Editing a Minibinder Against a DUF4440 Protein

The target is a DUF4440 domain-containing protein from Amycolatopsis: METFEELLARWRDADAGGDTEALAPLLADGFRGDGPAGRVLGKAGWPGRVPAGAFRWTRLQVTPSVGVATGHRDGVACTVVAERRDGRWLVVNVQRGS

The starting binder has 86 residues: MKKYTDKELKKVHKKAEKKIKKAKKEQPGRPPFIQLIMTIFGLFKGAVKKLKAAKKSKKATKKEIKALKMDVDFAAPMLLEYLGQL

Co-folded model of the target and the binder:
């Protein structure tokens, strides 16, 4: 079974490549993510409307069903939250900020 | 790892409700961070709900209840840490 960190690495690589087809299945149906001009985008909009980004995490906090990666995306503070649903890790939130 | 009692979990829940409500009124320039905390709070509430349902179920095993309890006991301090940044 894929771990949170393995899911996160796949998300990071898909994000860095601007690969909308690889990104979409990594996001939960209720996904919320920061987009251009401070807009909040869902699973359908975040891939493709948000340019490729280089996410690097400095801290991971992991429970059996919740994962939180704190770091920077293109030098801007960014937090990525994932949830394990039915044995699969999915990203539920990508949030810029402090 | 700290194990949370039901009383302590209720306190975490009430603290989250209070701090989030206050932050929405007093920090209008931080909606993205507040949304992050609401997401983590939602996941905490879901973990507690699953644990309670499993404890009432005659079909849940001891292993399943233990795993759900670990989830709650990990999520509670994570939520408190993020609440402390408001």
């Amino acid at each position: 079974m894929e771990t949170f960190e393995e899911l996160l690495a796949r998300w990071r690589d898909a994000d860095a490549g601007g690969d909308t087809e690889a990104l979409a299945p990594l996001l939960a149906d209720g996904f919320r993510g920061d987009g251009p001009a401070g807009r909040v985008l869902g699973k359908a909009g975040w891939p493709g409307r948000v340019p490729a980004g280089a996410f690097r995490w400095t801290r991971l906090q992991v429970t059996p069903s919740v994962g939180v990666a704190t770091g920077h995306r293109d030098g801007v503070a960014c937090t990525v939250v994932a949830e394990r649903r039915d044995g699969r890790w999915l990203v539920v939130n990508v949030q810029r900020g402090s | 790892m700290k194990k949370y009692t039901d009383k302590e979990l209720k306190k975490v829940h009430k603290k989250a409700e209070k701090k989030i409500k206050k932050a929405k009124k007093e920090q209008p320039g931080r909606p993205p961070f507040i949304q992050l905390i609401m997401t983590i709070f939602g996941l905490f509430k879901g973990a507690v709900k699953k644990l309670k349902a499993a404890k009432k179920s005659k079909k849940a095993t001891k292993k399943e209840i233990k795993a759900l309890k670990m989830d709650v006991d990990f999520a509670a301090p994570m939520l408190l840490e993020y609440l402390g940044q408001l």

The site spans several target strands and the loop from Thr63 to Ser65. It mixes valines with polar and charged side chains, and it faces the binder's helices 2 and 3.

All structures and binding outcomes here are computer predictions, with no assay behind them. Each round makes one edit to the template, the best design so far. Edited residues belong to the binder, and the partners they touch belong to the target.

Round 1 makes Glu81→Phe in helix 3, removing a salt bridge to the target's Arg59. The variant far outperforms the start in silico and becomes the template. Phe81 finds no steady partner, but the binder shifts, bringing its Pro32, Thr39 and Phe74 against the target's Val40, Val92 and Val68, respectively. Losing the bridge may free the helices to settle onto these valines.

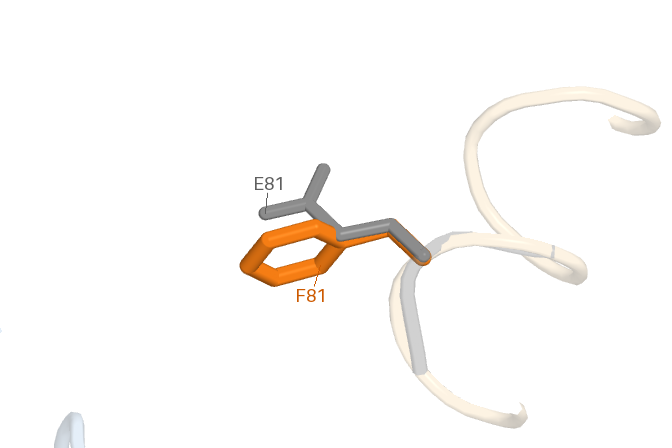
Glu81→Phe with the old binder laid onto the new pose, old side chain gray and new orange; target residues, blue in close-ups, are too distant to appear. Dashes in these pictures mark polar contacts in a single prediction; the description keeps to bonds found in a majority of the models.

Round 2 tries Phe74→Lys, replacing a helix 3 ring that lies across the target's Gln61, Thr63, Val66 and Val68. It underperforms badly. Lysine keeps only Thr63, and the pose shifts, undoing the packing gained in round 1. A slender, charged chain probably cannot cover the valines as the ring does.

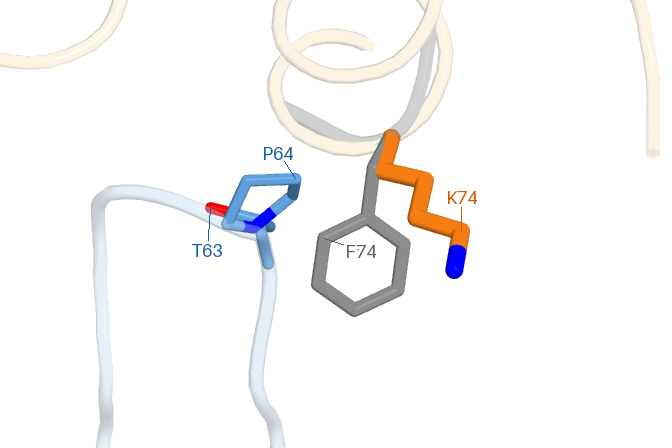
Phe74→Lys in the new pose, beside target Thr63 and Pro64.

In round 3, Leu36→Glu changes a helix 2 residue resting on the target's Asn93 and Gln95. The result falls far below the template, and the binder cannot be placed reliably. Although both partners are polar, burying a charge against them is likely costly.

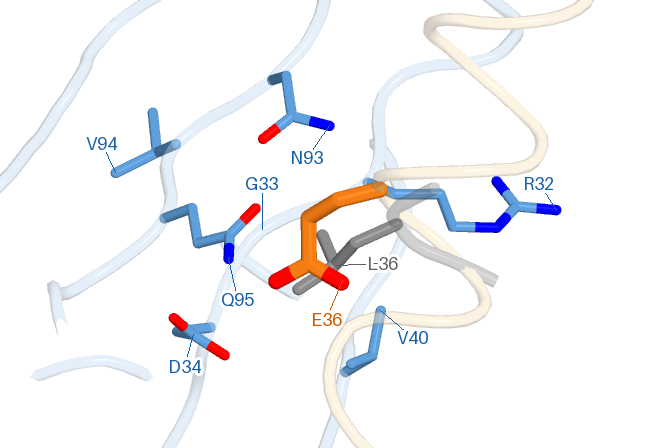
Leu36→Glu laid onto the earlier pose, near target Asp34, Asn93 and Gln95.

Round 4 tests Asp71→Glu in helix 3. The aspartate hydrogen bonds to the target's Thr63 and Ser65, including the Ser65 backbone. Glutamate underperforms by a wide margin and leaves the pose uncertain. Since the charge is unchanged, the extra methylene presumably pushes the carboxylate out of bonding position.

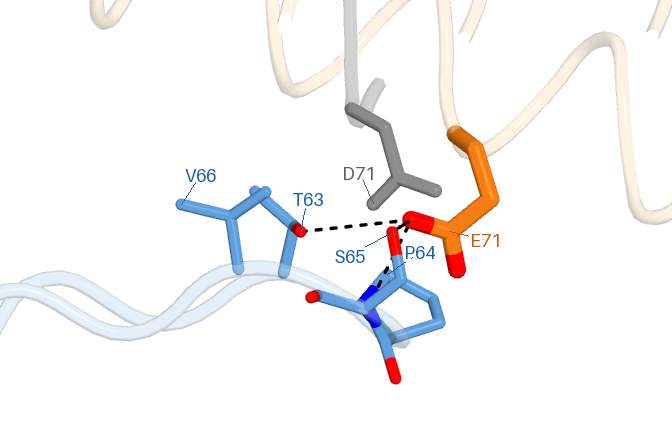
Asp71→Glu beside target residues Thr63 to Val66.

Round 5 makes Leu68→His, at a helix 3 position with no lasting target contact. This design outperforms the template and replaces it. Histidine has no steady partner either, so contacts do not explain the gain.

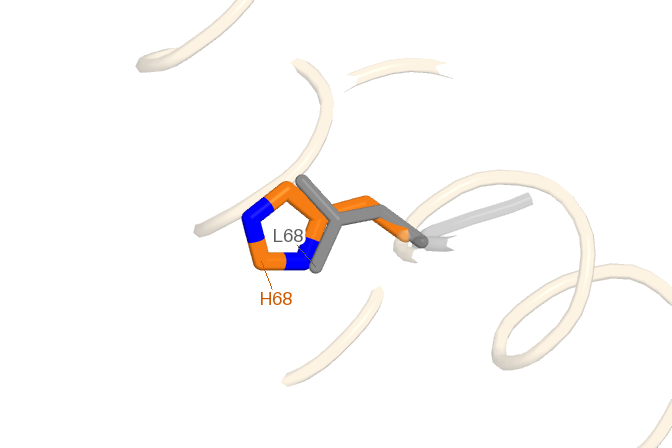
Leu68→His, with no target residue near enough to draw.

Round 6 brings Met70→Glu, where helix 3 leans on the target's Pro64. The two designs perform about equally, and the template stays. Glutamate also touches Pro64, suggesting that the carbon stem of either side chain suffices.

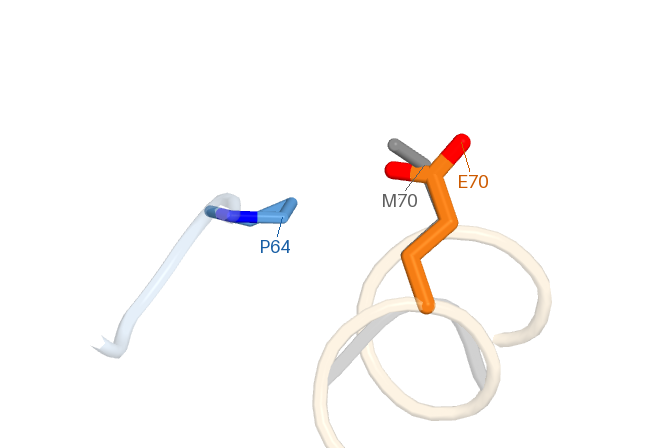
Met70→Glu next to target Pro64.

Round 7 returns to the ring over the target's Gln61, Thr63, Val66 and Val68 with Phe74→Met. The variant underperforms in silico. Methionine holds only Thr63, while the binder's Pro32 and Gln35 lose the target's Asp34 and Arg32. Hydrophobicity alone seems insufficient without the ring's breadth.

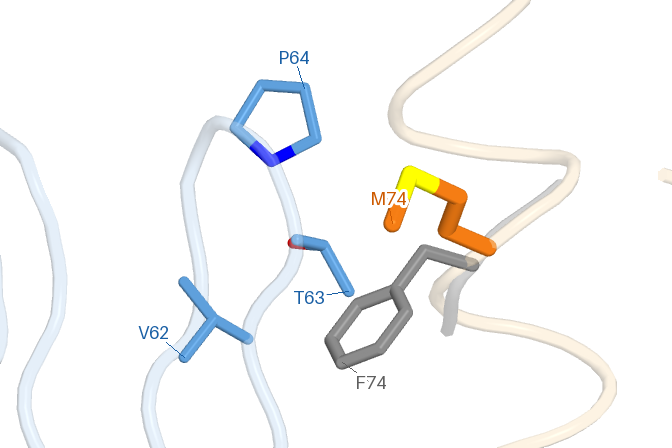
Phe74→Met in the new pose, with target Val62, Thr63 and Pro64.

In round 8, Gln35→Arg alters a helix 2 residue lying against the target's Arg32 and Val40. It underperforms heavily. Arginine keeps Val40, forms a salt bridge with Asp34 and hydrogen bonds to Gln95, but the pose moves. Despite new packing elsewhere, the binder's Pro32 leaves Asp34 and Val40, and its Leu36 leaves Gln95. The polar bonds apparently do not repay the displaced packing.

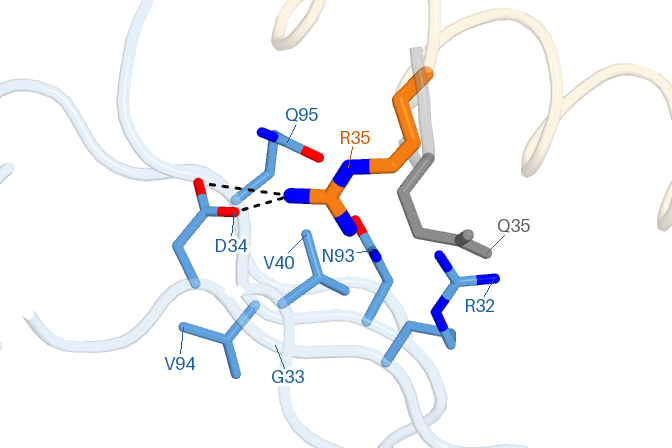
Gln35→Arg among target Arg32, Asp34, Val40 and Gln95.

Round 9 tries Lys50→Tyr, on a helix 2 lysine that only grazes the target's Glu83. The template far outperforms this variant, which has no dependable pose. The lysine may supply an electrostatic attraction, which needs little direct contact.

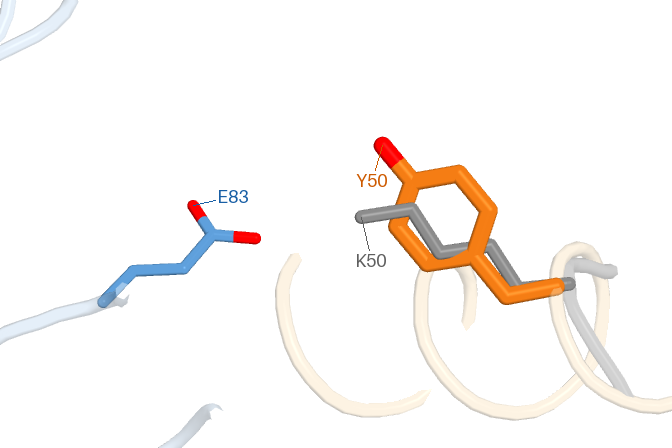
Lys50→Tyr laid onto the earlier pose, near target Glu83.

Round 10 makes Asp71→His, exchanging the carboxylate bonded to the target's Thr63 and Ser65. Predicted performance drops steeply, and no clear placement emerges. A bulkier, mostly neutral ring probably cannot accept the same set of hydrogen bonds.

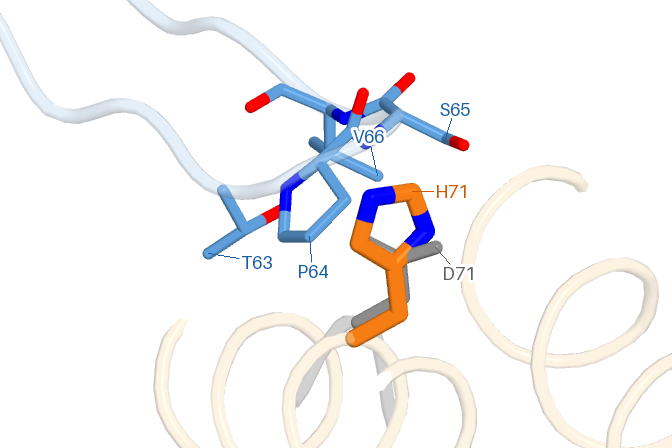
Asp71→His laid onto the earlier pose, by target Thr63 and Ser65.

Round 11 tests Leu43→Lys, where helix 2 meets the target's Glu83. It underperforms severely, with the binder's position unresolved. A salt bridge might seem available, but target valines also surround this spot and likely make it a poor home for a charge.

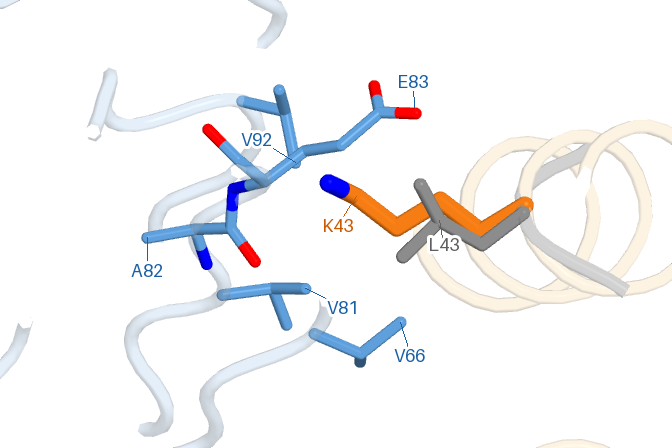
Leu43→Lys laid onto the earlier pose, among target Val66, Val81, Glu83 and Val92.

In round 12, Lys50→Met replaces the lysine at the fringe of the target's Glu83. The variant trails far behind the template and yields no trustworthy pose. Methionine is similarly long and flexible but neutral, which points to charge as the missing feature.

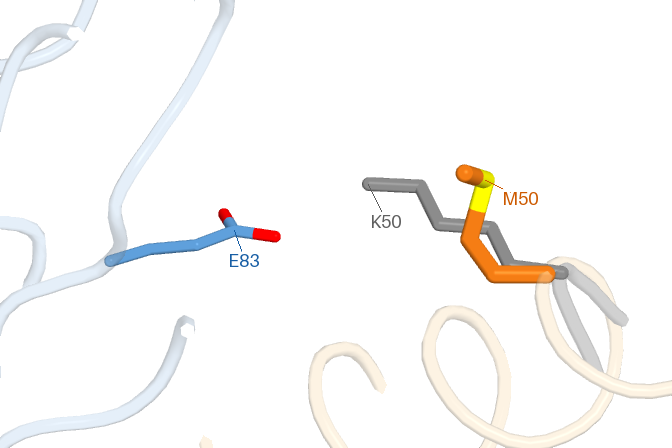
Lys50→Met laid onto the earlier pose, near target Glu83.

Round 13 makes Leu43→Tyr, again at the leucine touching the target's Glu83. It greatly underperforms, and its docking is uncertain. The ring and hydroxyl may be too large or too polar for the space that leucine fills.

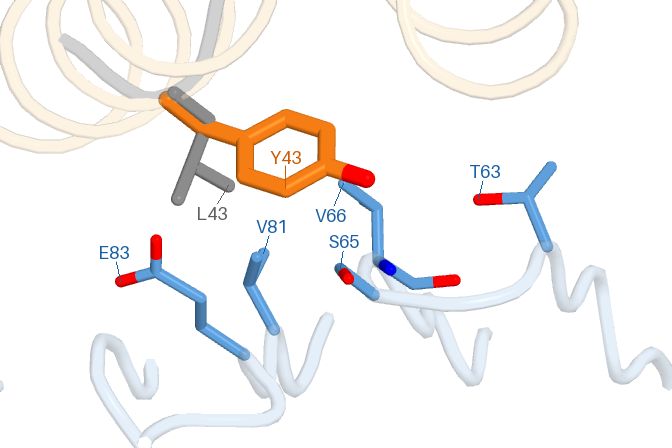
Leu43→Tyr laid onto the earlier pose, with target Val66, Val81 and Glu83.

Round 14 tries Thr39→Met in helix 2. The threonine sits against the target's Val92 and Asn93 and hydrogen bonds to the latter. Methionine fares far worse in silico, giving no reliable pose. It lacks the hydroxyl, and its length probably crowds a close approach between helix and strand.

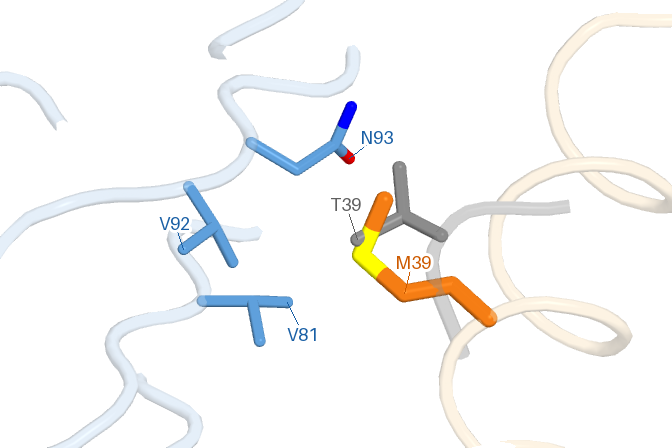
Thr39→Met beside target Val81, Val92 and Asn93.

Round 15 tests Lys50→Ser, shortening the side chain that brushes the target's Glu83. The design underperforms sharply and cannot be positioned with confidence. Polarity alone evidently does not replace a long, positively charged side chain.

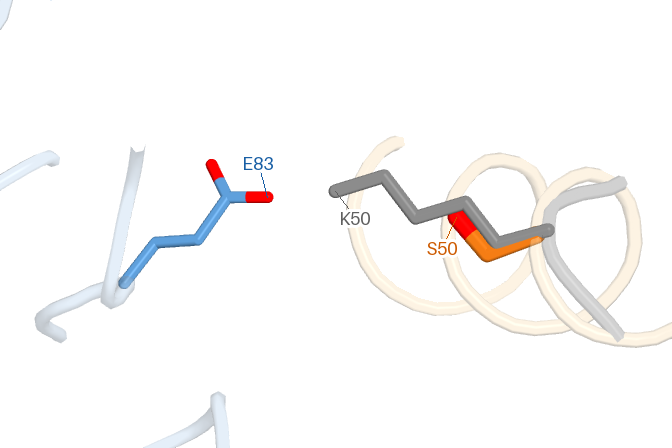
Lys50→Ser laid onto the earlier pose, near target Glu83.

In round 16, Thr39→Gln puts an amide where threonine meets the target's Val92 and Asn93. It falls far short of the template. Glutamine hydrogen bonds to the backbone of Gly30 and Val92 and touches Arg32, but gives up Asn93. The binder's Gln35 also loses Arg32, and its Leu43 loses Glu83. The longer chain seems to win new partners at its neighbours' expense.

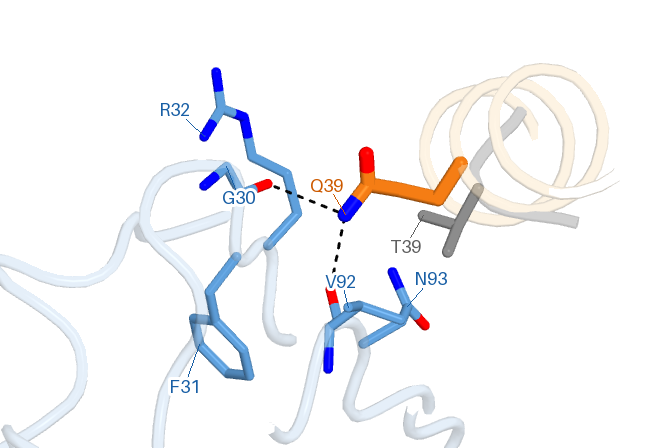
Thr39→Gln with target Gly30, Arg32, Val92 and Asn93.

Round 17 makes Pro31→Ala, at a helix 2 residue in marginal contact with the target's Val40. The variant outperforms the template in silico and is carried forward. Alanine touches Val40 just as lightly, so contacts offer no explanation. Removing one of two consecutive prolines may relax the backbone.

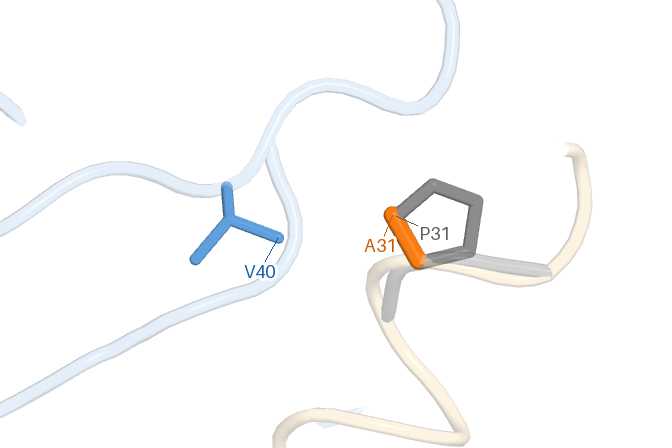
Pro31→Ala next to target Val40.

Round 18 tries Ala67→Thr, where helix 3 rests on the target's Pro64. It underperforms, and alanine stays. Threonine retains Pro64 and the binder's Leu43 gains Val66, so the contacts do not account for the decline. A beta-branched residue may simply suit the helix less well.

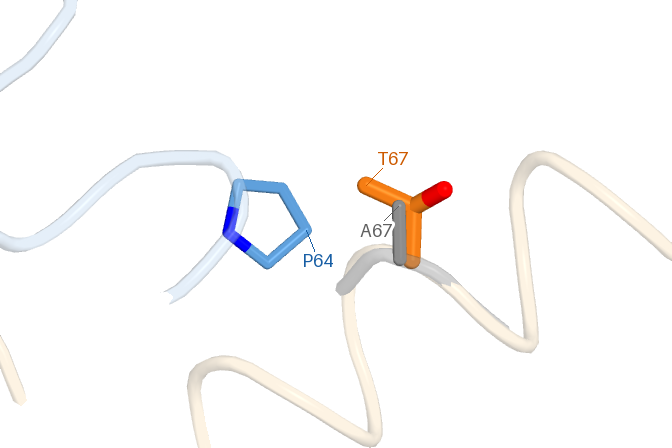
Ala67→Thr next to target Pro64.

The best design, from round 17, combines Glu81→Phe, Leu68→His and Pro31→Ala. It far outperforms the start in silico, and its interface is predicted with confidence. Its sequence is: MKKYTDKELKKVHKKAEKKIKKAKKEQPGRAPFIQLIMTIFGLFKGAVKKLKAAKKSKKATKKEIKAHKMDVDFAAPMLLFYLGQL

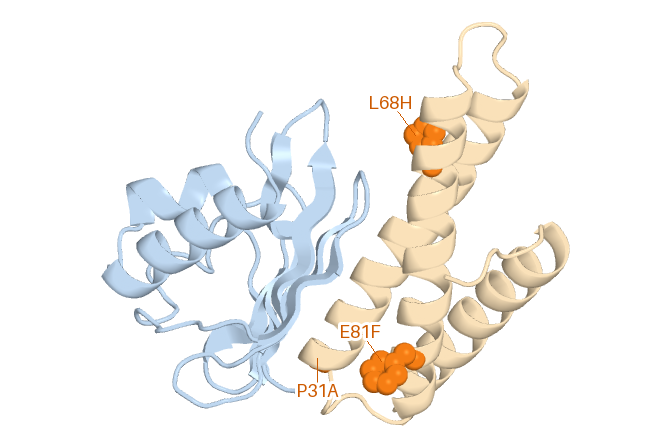
The final complex, with the target pale blue, the binder pale orange and the side chains changed from the start as orange spheres.

The predictions favor an interface shared between two helices. On helix 3, they call for a broad aromatic ring at position 74, over the target's Val66 and Val68, and a short carboxylate at 71, bonded to Thr63 and Ser65. Beside the target's Pro64, position 67 does better with alanine than threonine, while 70 accepts methionine or glutamate.

On helix 2, they favor a small hydroxyl-bearing residue at 39 against the target's Val92 and Asn93, nonpolar leucines at 36 and 43, and lysine at 50 near Glu83. They also prefer neutral glutamine at 35, with the binder's Pro32 seated on Val40.

The changes to avoid are charges at 36, 43 or 74, larger side chains at 39 or 71, loss of the lysine at 50, and new polar bonds that displace existing packing. All the predicted gains come from residues that end up with little or no target contact, leaving the central side chains in place.